# Substitutions in a nanobody against Veg protein

The target was Veg protein from Actinomycetota.

Target sequence: MKPTGIENNSLSDIMETMRKLVGKMVRISVKESKPKTHWEEKEGIVEGVYPTVFLFRFKNRRDVDERVAYSYVDVAIDDVKILKN

Starting nanobody (VHH), numbered sequentially along the chain: QVQLVESGGGLVQPGGSLRLSCVASGFASSGLTINIMGWFRQAPGKEREGLSLISTDRSGLTSYSDSVKGRFTISRDNAKNTVYLQMNSLKPEDTAVYYCVALAREGRPLYFYWGQGTQVTVSS

All structures and outcomes described here were computed, and none was tested experimentally.

## Step 1: p.Arg108Tyr

The substitution p.Arg108Tyr, in the binder's CDR3, underperformed the starting sequence in silico. The arginine had lain against target Val30, Tyr70 and Val80, formed salt bridges with Asp74 and Asp79, and hydrogen-bonded to the Lys31 backbone. The variant could not be placed reliably on the target, plausibly because tyrosine offers those aspartates no positive charge.

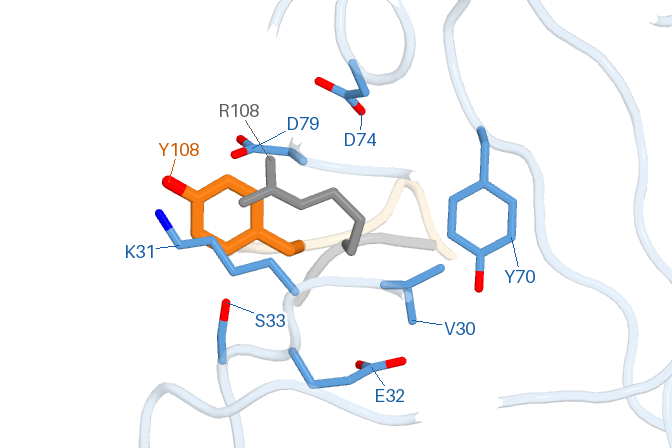
Binder p.Arg108Tyr, with the old side chain gray, the new one orange, and target residues, including Tyr70, Asp74 and Asp79, blue. Dashes in these pictures mark polar contacts in a single prediction; a bond that most other predictions lack is treated as absent in the text.

## Step 2: p.Leu110Trp

With p.Leu110Trp in CDR3, the modelled interface deteriorated. The leucine had rested on target Val53 and Ala69, its main chain hydrogen-bonded to that of Ala69. No dependable binding mode emerged for tryptophan, whose bulk may have held the two backbones apart.

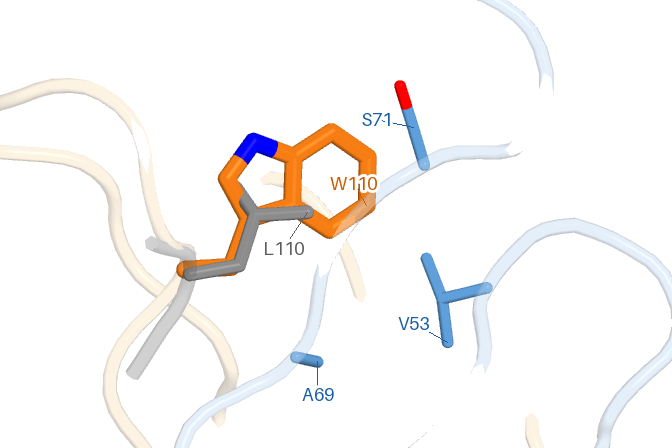
Binder p.Leu110Trp with target Val53, Ala69 and Ser71.

## Step 3: p.Leu103Tyr

Another CDR3 substitution, p.Leu103Tyr, gave a predicted loss. The leucine had only grazed target Val53 and Ala69, yet the variant's position on the target became uncertain. Such light contacts hardly explained the result, although there may have been too little room for a ring.

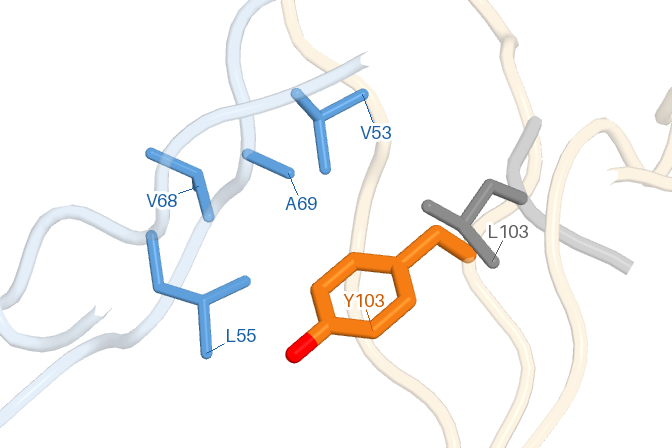
Binder p.Leu103Tyr with target Val53, Leu55, Val68 and Ala69.

## Step 4: p.Pro109Phe

The CDR3 variant p.Pro109Phe was expected to be a weaker binder than the parent sequence. Proline had sat against target Val68 and Tyr70, whereas phenylalanine yielded no convincing complex. Both are nonpolar, so size or loop shape was the likelier difficulty.

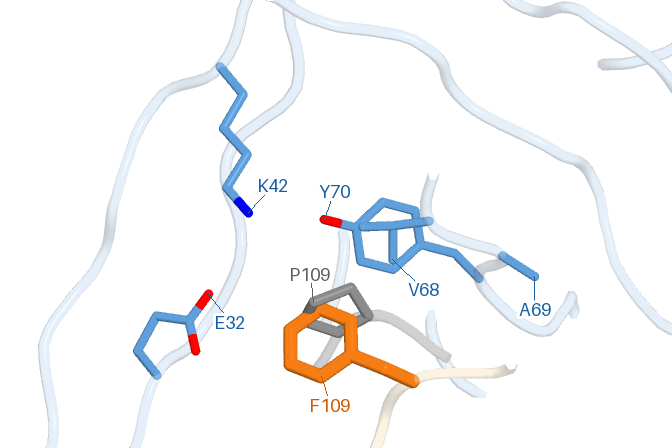
Binder p.Pro109Phe with target Val68, Ala69 and Tyr70.

## Step 5: p.Ile36His and p.Leu61Gly

Together, p.Ile36His in CDR1 and p.Leu61Gly in CDR2 underperformed in silico. The isoleucine had packed against target Val53, and the leucine had brushed target Thr52. The variant had no well-defined placement. A polar ring beside valine or a more flexible CDR2 could have been responsible.

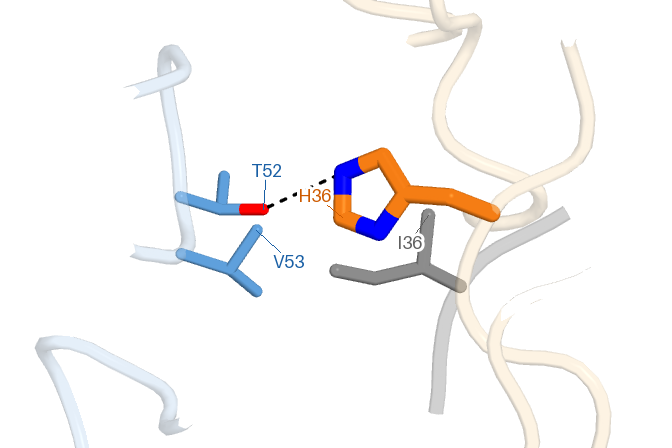
Binder p.Ile36His with target Thr52 and Val53.

## Step 6: p.Arg105Lys and p.Pro109Ile

Combining p.Arg105Lys and p.Pro109Ile in CDR3 brought a predicted loss. The arginine had formed a salt bridge with target Asp74, and the proline had met target Val68 and Tyr70. Lysine keeps the charge with a different geometry, and isoleucine adds bulk near the backbone. The complex was too uncertain to interpret, and neither substitution could be singled out.

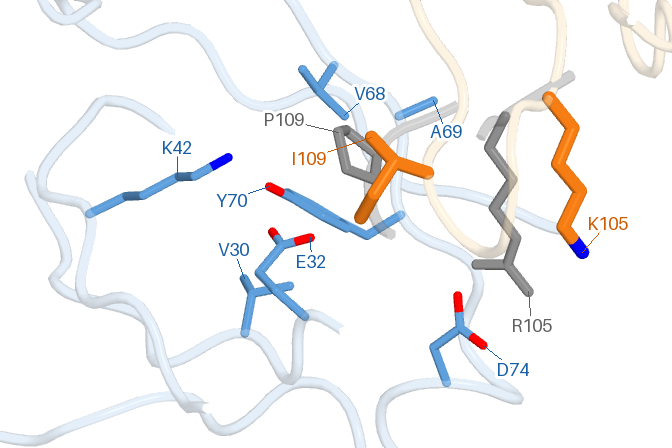
Binder p.Arg105Lys and p.Pro109Ile with target Val68, Tyr70 and Asp74.

## Step 7: p.Leu110Asn and p.Tyr111Arg

When CDR3 received p.Leu110Asn and p.Tyr111Arg, the modelled interface deteriorated. The leucine had covered target Val53 and Ala69, while the tyrosine had touched target Val68 and hydrogen-bonded to Glu66. No reliable arrangement replaced these contacts. Asparagine seemed poorly suited to a nonpolar patch, but its effect was not isolated.

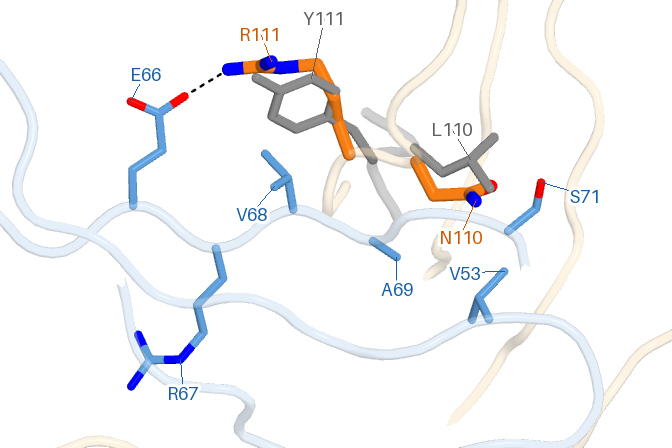
Binder p.Leu110Asn and p.Tyr111Arg with target Val53, Glu66, Val68 and Ala69.

## Step 8: p.Pro109Val

On its own, p.Pro109Val underperformed the parent sequence in silico. The proline's fit against target Val68 and Tyr70 gave way to an ill-defined complex. Valine branches right beside the backbone, so even modest bulk there may have been awkward.

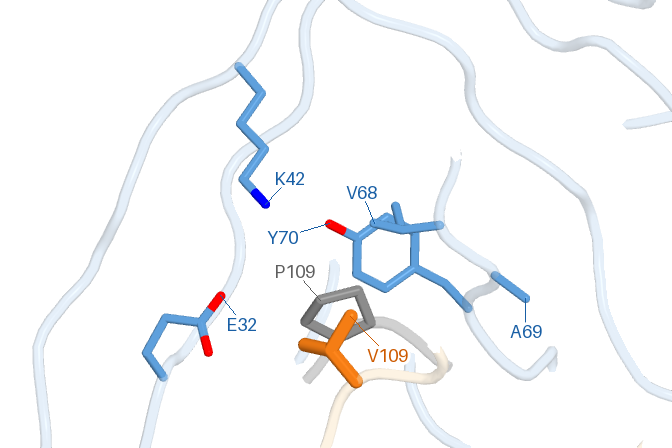
Binder p.Pro109Val with target Val68, Ala69 and Tyr70.

## Step 9: p.Pro109Ala

At the same position, p.Pro109Ala produced a predicted gain and was carried forward. Alanine kept the contacts with target Val68 and Tyr70. Elsewhere, binder Arg108 lost its salt bridge to target Asp74, and binder Tyr111 its hydrogen bond to target Glu66. The contacts therefore did not explain the gain; perhaps a small residue without proline's ring let the loop settle more easily.

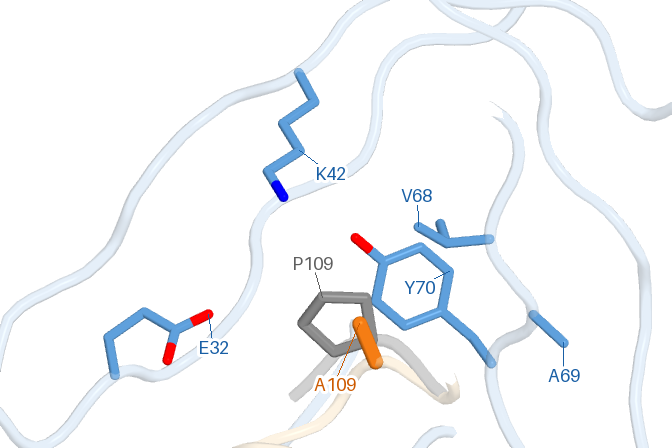
Binder p.Pro109Ala with target Val68, Ala69 and Tyr70.

## Step 10: p.Ala109Arg and p.Phe112Leu

The CDR3 pair p.Ala109Arg and p.Phe112Leu was expected to make a far weaker binder than the new parent sequence. The alanine had faced target Val68 and Tyr70, and the phenylalanine had spanned target Leu55, Arg67 and Val68. The variant found no trustworthy orientation, which could have reflected crowding at 109, reduced packing at 112, or both.

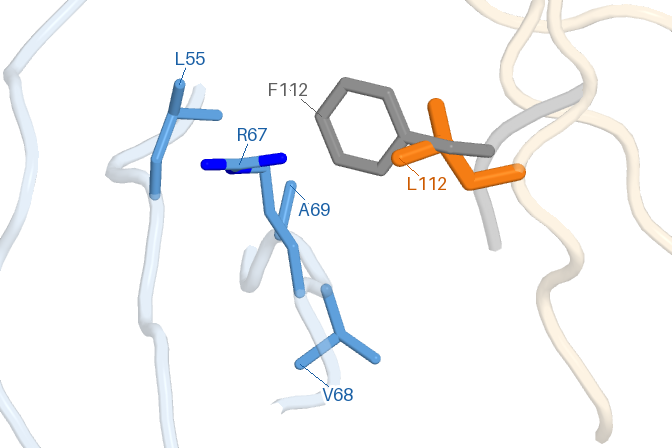
Binder p.Phe112Leu, laid onto the pose of the parent sequence, with target Leu55, Arg67 and Val68.

## Step 11: p.Thr62Ile and p.Phe112Trp

With p.Thr62Ile in CDR2 and p.Phe112Trp in CDR3, the modelled interface deteriorated sharply. The threonine had scarcely reached target Pro51, whereas the phenylalanine had lain across target Leu55, Arg67 and Val68. No credible complex resulted. Tryptophan may have overfilled that site, though an effect of the isoleucine could not be excluded.

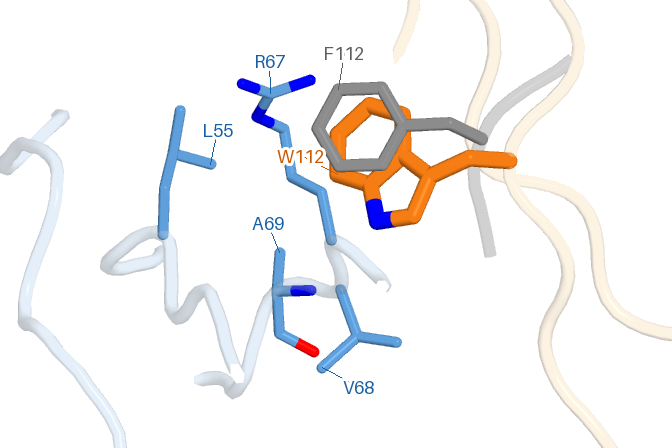
Binder p.Phe112Trp, laid onto the pose of the parent sequence, with target Leu55, Arg67 and Val68.

## Step 12: p.Ser55Arg

In CDR2, p.Ser55Arg caused a large predicted loss. Serine had made only glancing contact with target Thr52, and with arginine the binding mode became unclear. Since there was little contact to lose, the length or positive charge of the new side chain was probably at fault.

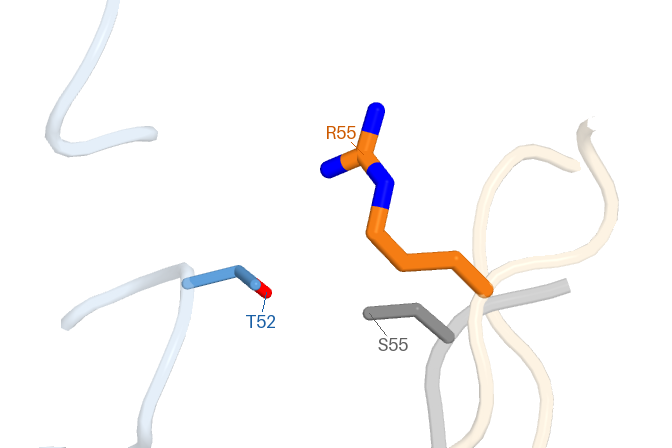
Binder p.Ser55Arg with target Thr52.

## Step 13: p.Ser55Glu

The alternative p.Ser55Glu outperformed the parent sequence in silico and was retained. Where serine had hardly reached target Thr52, glutamate packed against it and hydrogen-bonded to both its side chain and its backbone. A carboxylate can accept hydrogen bonds from a hydroxyl and a backbone amide at once, which likely accounted for the gain.

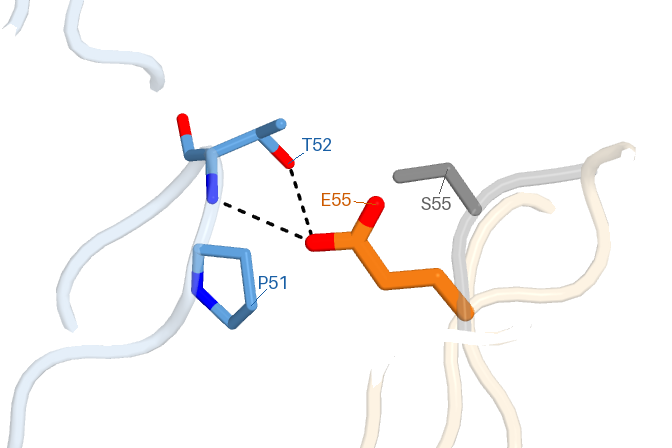
Binder p.Ser55Glu with target Pro51 and Thr52.

## Step 14: p.Glu55Thr

After p.Glu55Thr, the nanobody was expected to be a weaker binder. The hydrogen bonds to target Thr52 disappeared, leaving a marginal contact much like that of serine. A short, neutral hydroxyl side chain apparently could not stand in for the carboxylate.

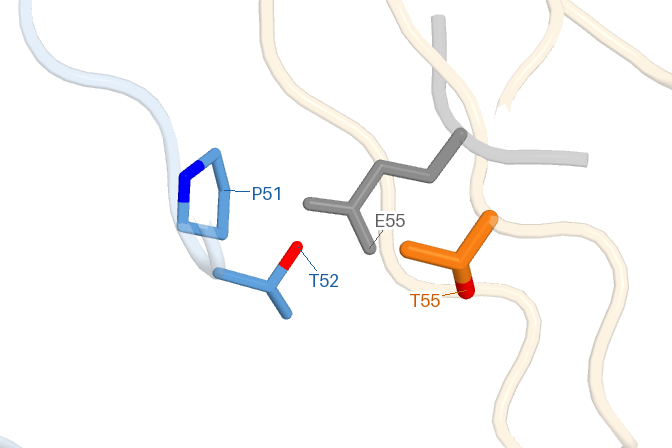
Binder p.Glu55Thr with target Pro51 and Thr52.

## Step 15: p.Leu61Ile and p.Tyr111Arg

Pairing p.Leu61Ile in CDR2 with p.Tyr111Arg in CDR3 improved the modelled interface, and both were carried forward. Isoleucine leaned on target Pro51, as leucine had in the parent sequence. At binder position 111, packing against target Val68 was exchanged for a salt bridge with Glu66.

That charge pair was an attractive explanation, but neither substitution was made alone. The same arginine had been part of the loss in step 7, so its companion substitution or the surrounding sequence evidently mattered.

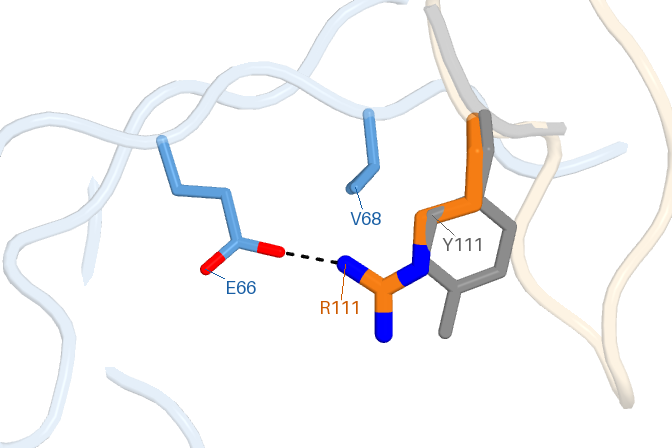
Binder p.Tyr111Arg with target Glu66 and Val68.

## Step 16: p.Ala109Arg

Made singly, p.Ala109Arg underperformed by a wide margin in silico. Like alanine, the arginine contacted target Val68 and Tyr70, and it added a salt bridge to Glu66, but it also approached the positive charge of target Lys42. Meanwhile, binder Arg111 lost its own bridge to Glu66, and binder Arg108 no longer rested on Tyr70. The new charge pair seemed to have come at its neighbours' expense.

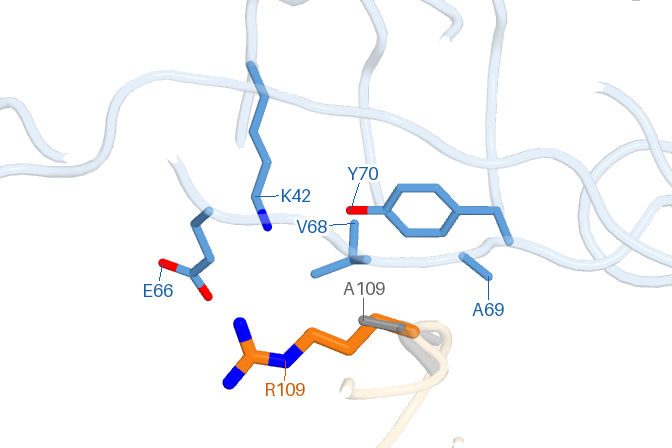
Binder p.Ala109Arg with target Lys42, Glu66, Val68 and Tyr70.

## Step 17: p.Arg108Glu

The charge reversal p.Arg108Glu led to a large predicted loss. Arginine had packed among target Val30, Lys31, Tyr70, Asp74, Asp79 and Val80, with a salt bridge to Asp79 and hydrogen bonds to Ser33 and the Lys31 backbone. Glutamate kept only the Val30 contact. Although the arginine had sat near the like charge of Lys31, the aspartates appeared to set this site's preference.

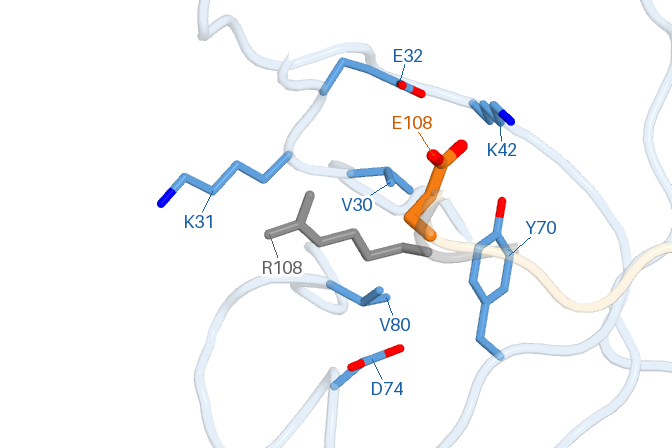
Binder p.Arg108Glu with target Val30, Lys31, Tyr70, Asp74 and Val80.

## Step 18: p.Met37Trp and p.Ile61Leu

With p.Met37Trp in CDR1 and the CDR2 reversion p.Ile61Leu, the modelled interface deteriorated. Neither residue at binder position 37 made a persistent target contact. At 61, isoleucine had packed against target Pro51, whereas leucine only skimmed Pro51 and Thr52. Looser packing may have contributed, but tryptophan could equally have disturbed the nanobody itself.

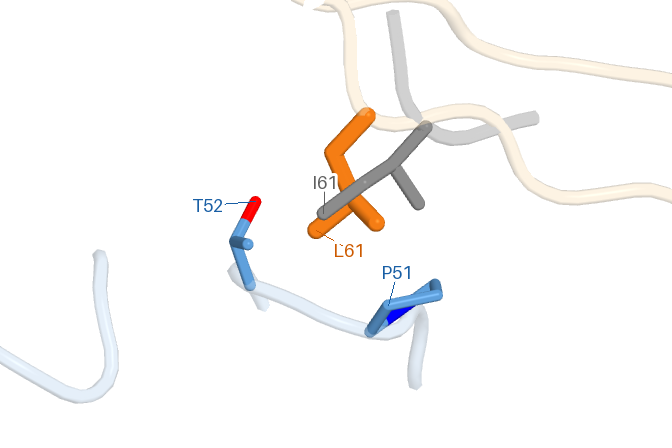
Binder p.Ile61Leu with target Pro51 and Thr52.

## Step 19: p.Glu55Asp

Shortening the CDR2 acid through p.Glu55Asp left predicted binding essentially unchanged, and the parent sequence kept glutamate. Aspartate preserved the hydrogen bond to target Thr52 without glutamate's packing, suggesting that the carboxylate mattered more than the extra methylene.

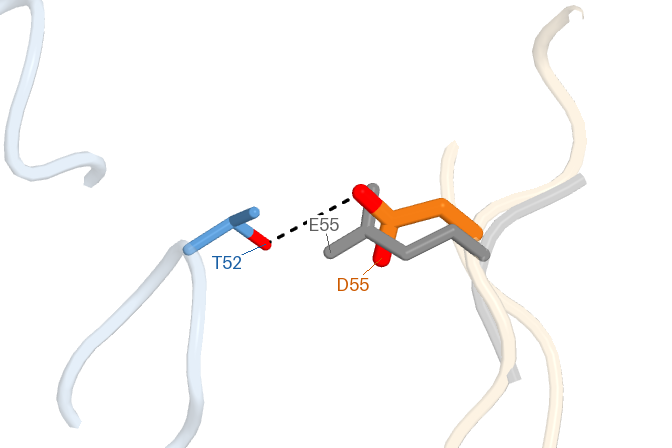
Binder p.Glu55Asp with target Thr52.

## The resulting sequence

The best design was that of step 15, carrying p.Ser55Glu, p.Leu61Ile, p.Pro109Ala and p.Tyr111Arg. It far outperformed the starting nanobody in silico, although its interface was predicted with only moderate confidence.

Final sequence: QVQLVESGGGLVQPGGSLRLSCVASGFASSGLTINIMGWFRQAPGKEREGLSLIETDRSGITSYSDSVKGRFTISRDNAKNTVYLQMNSLKPEDTAVYYCVALAREGRALRFYWGQGTQVTVSS

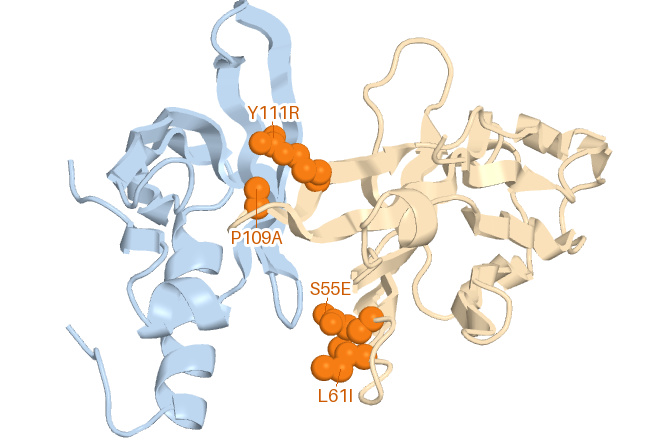
The whole final complex, with the target pale blue, the binder pale orange and the side chains that differ from the start as orange spheres.

## What the predictions favored

CDR3 carried most of the modelled interface. The predictions favored arginine at binder position 108, beside target Asp74 and Asp79, and a small alanine at 109 against target Val68 and Tyr70. Binder Leu110 paired its backbone with target Ala69, and binder Phe112 covered target Leu55, Arg67 and Val68. Binder Arg105 and Arg111 formed salt bridges with target Asp74 and Glu66, respectively. Evidence for positions 105, 111 and 112 came only from paired substitutions.

In CDR2, the preference was for glutamate or aspartate at 55, hydrogen-bonded to target Thr52. Binder Ile61 and framework Ser63 met target Pro51, while binder Ile36, Leu53 and Trp114 rested on target Val53, Tyr50 and Arg67, respectively.

The predictions disfavored tyrosine or glutamate at binder position 108, branched or large side chains at 109, tyrosine at 103, tryptophan at 110, and arginine or a short hydroxyl side chain at 55. They also argued against adding a salt bridge that displaced the contacts of neighbouring residues.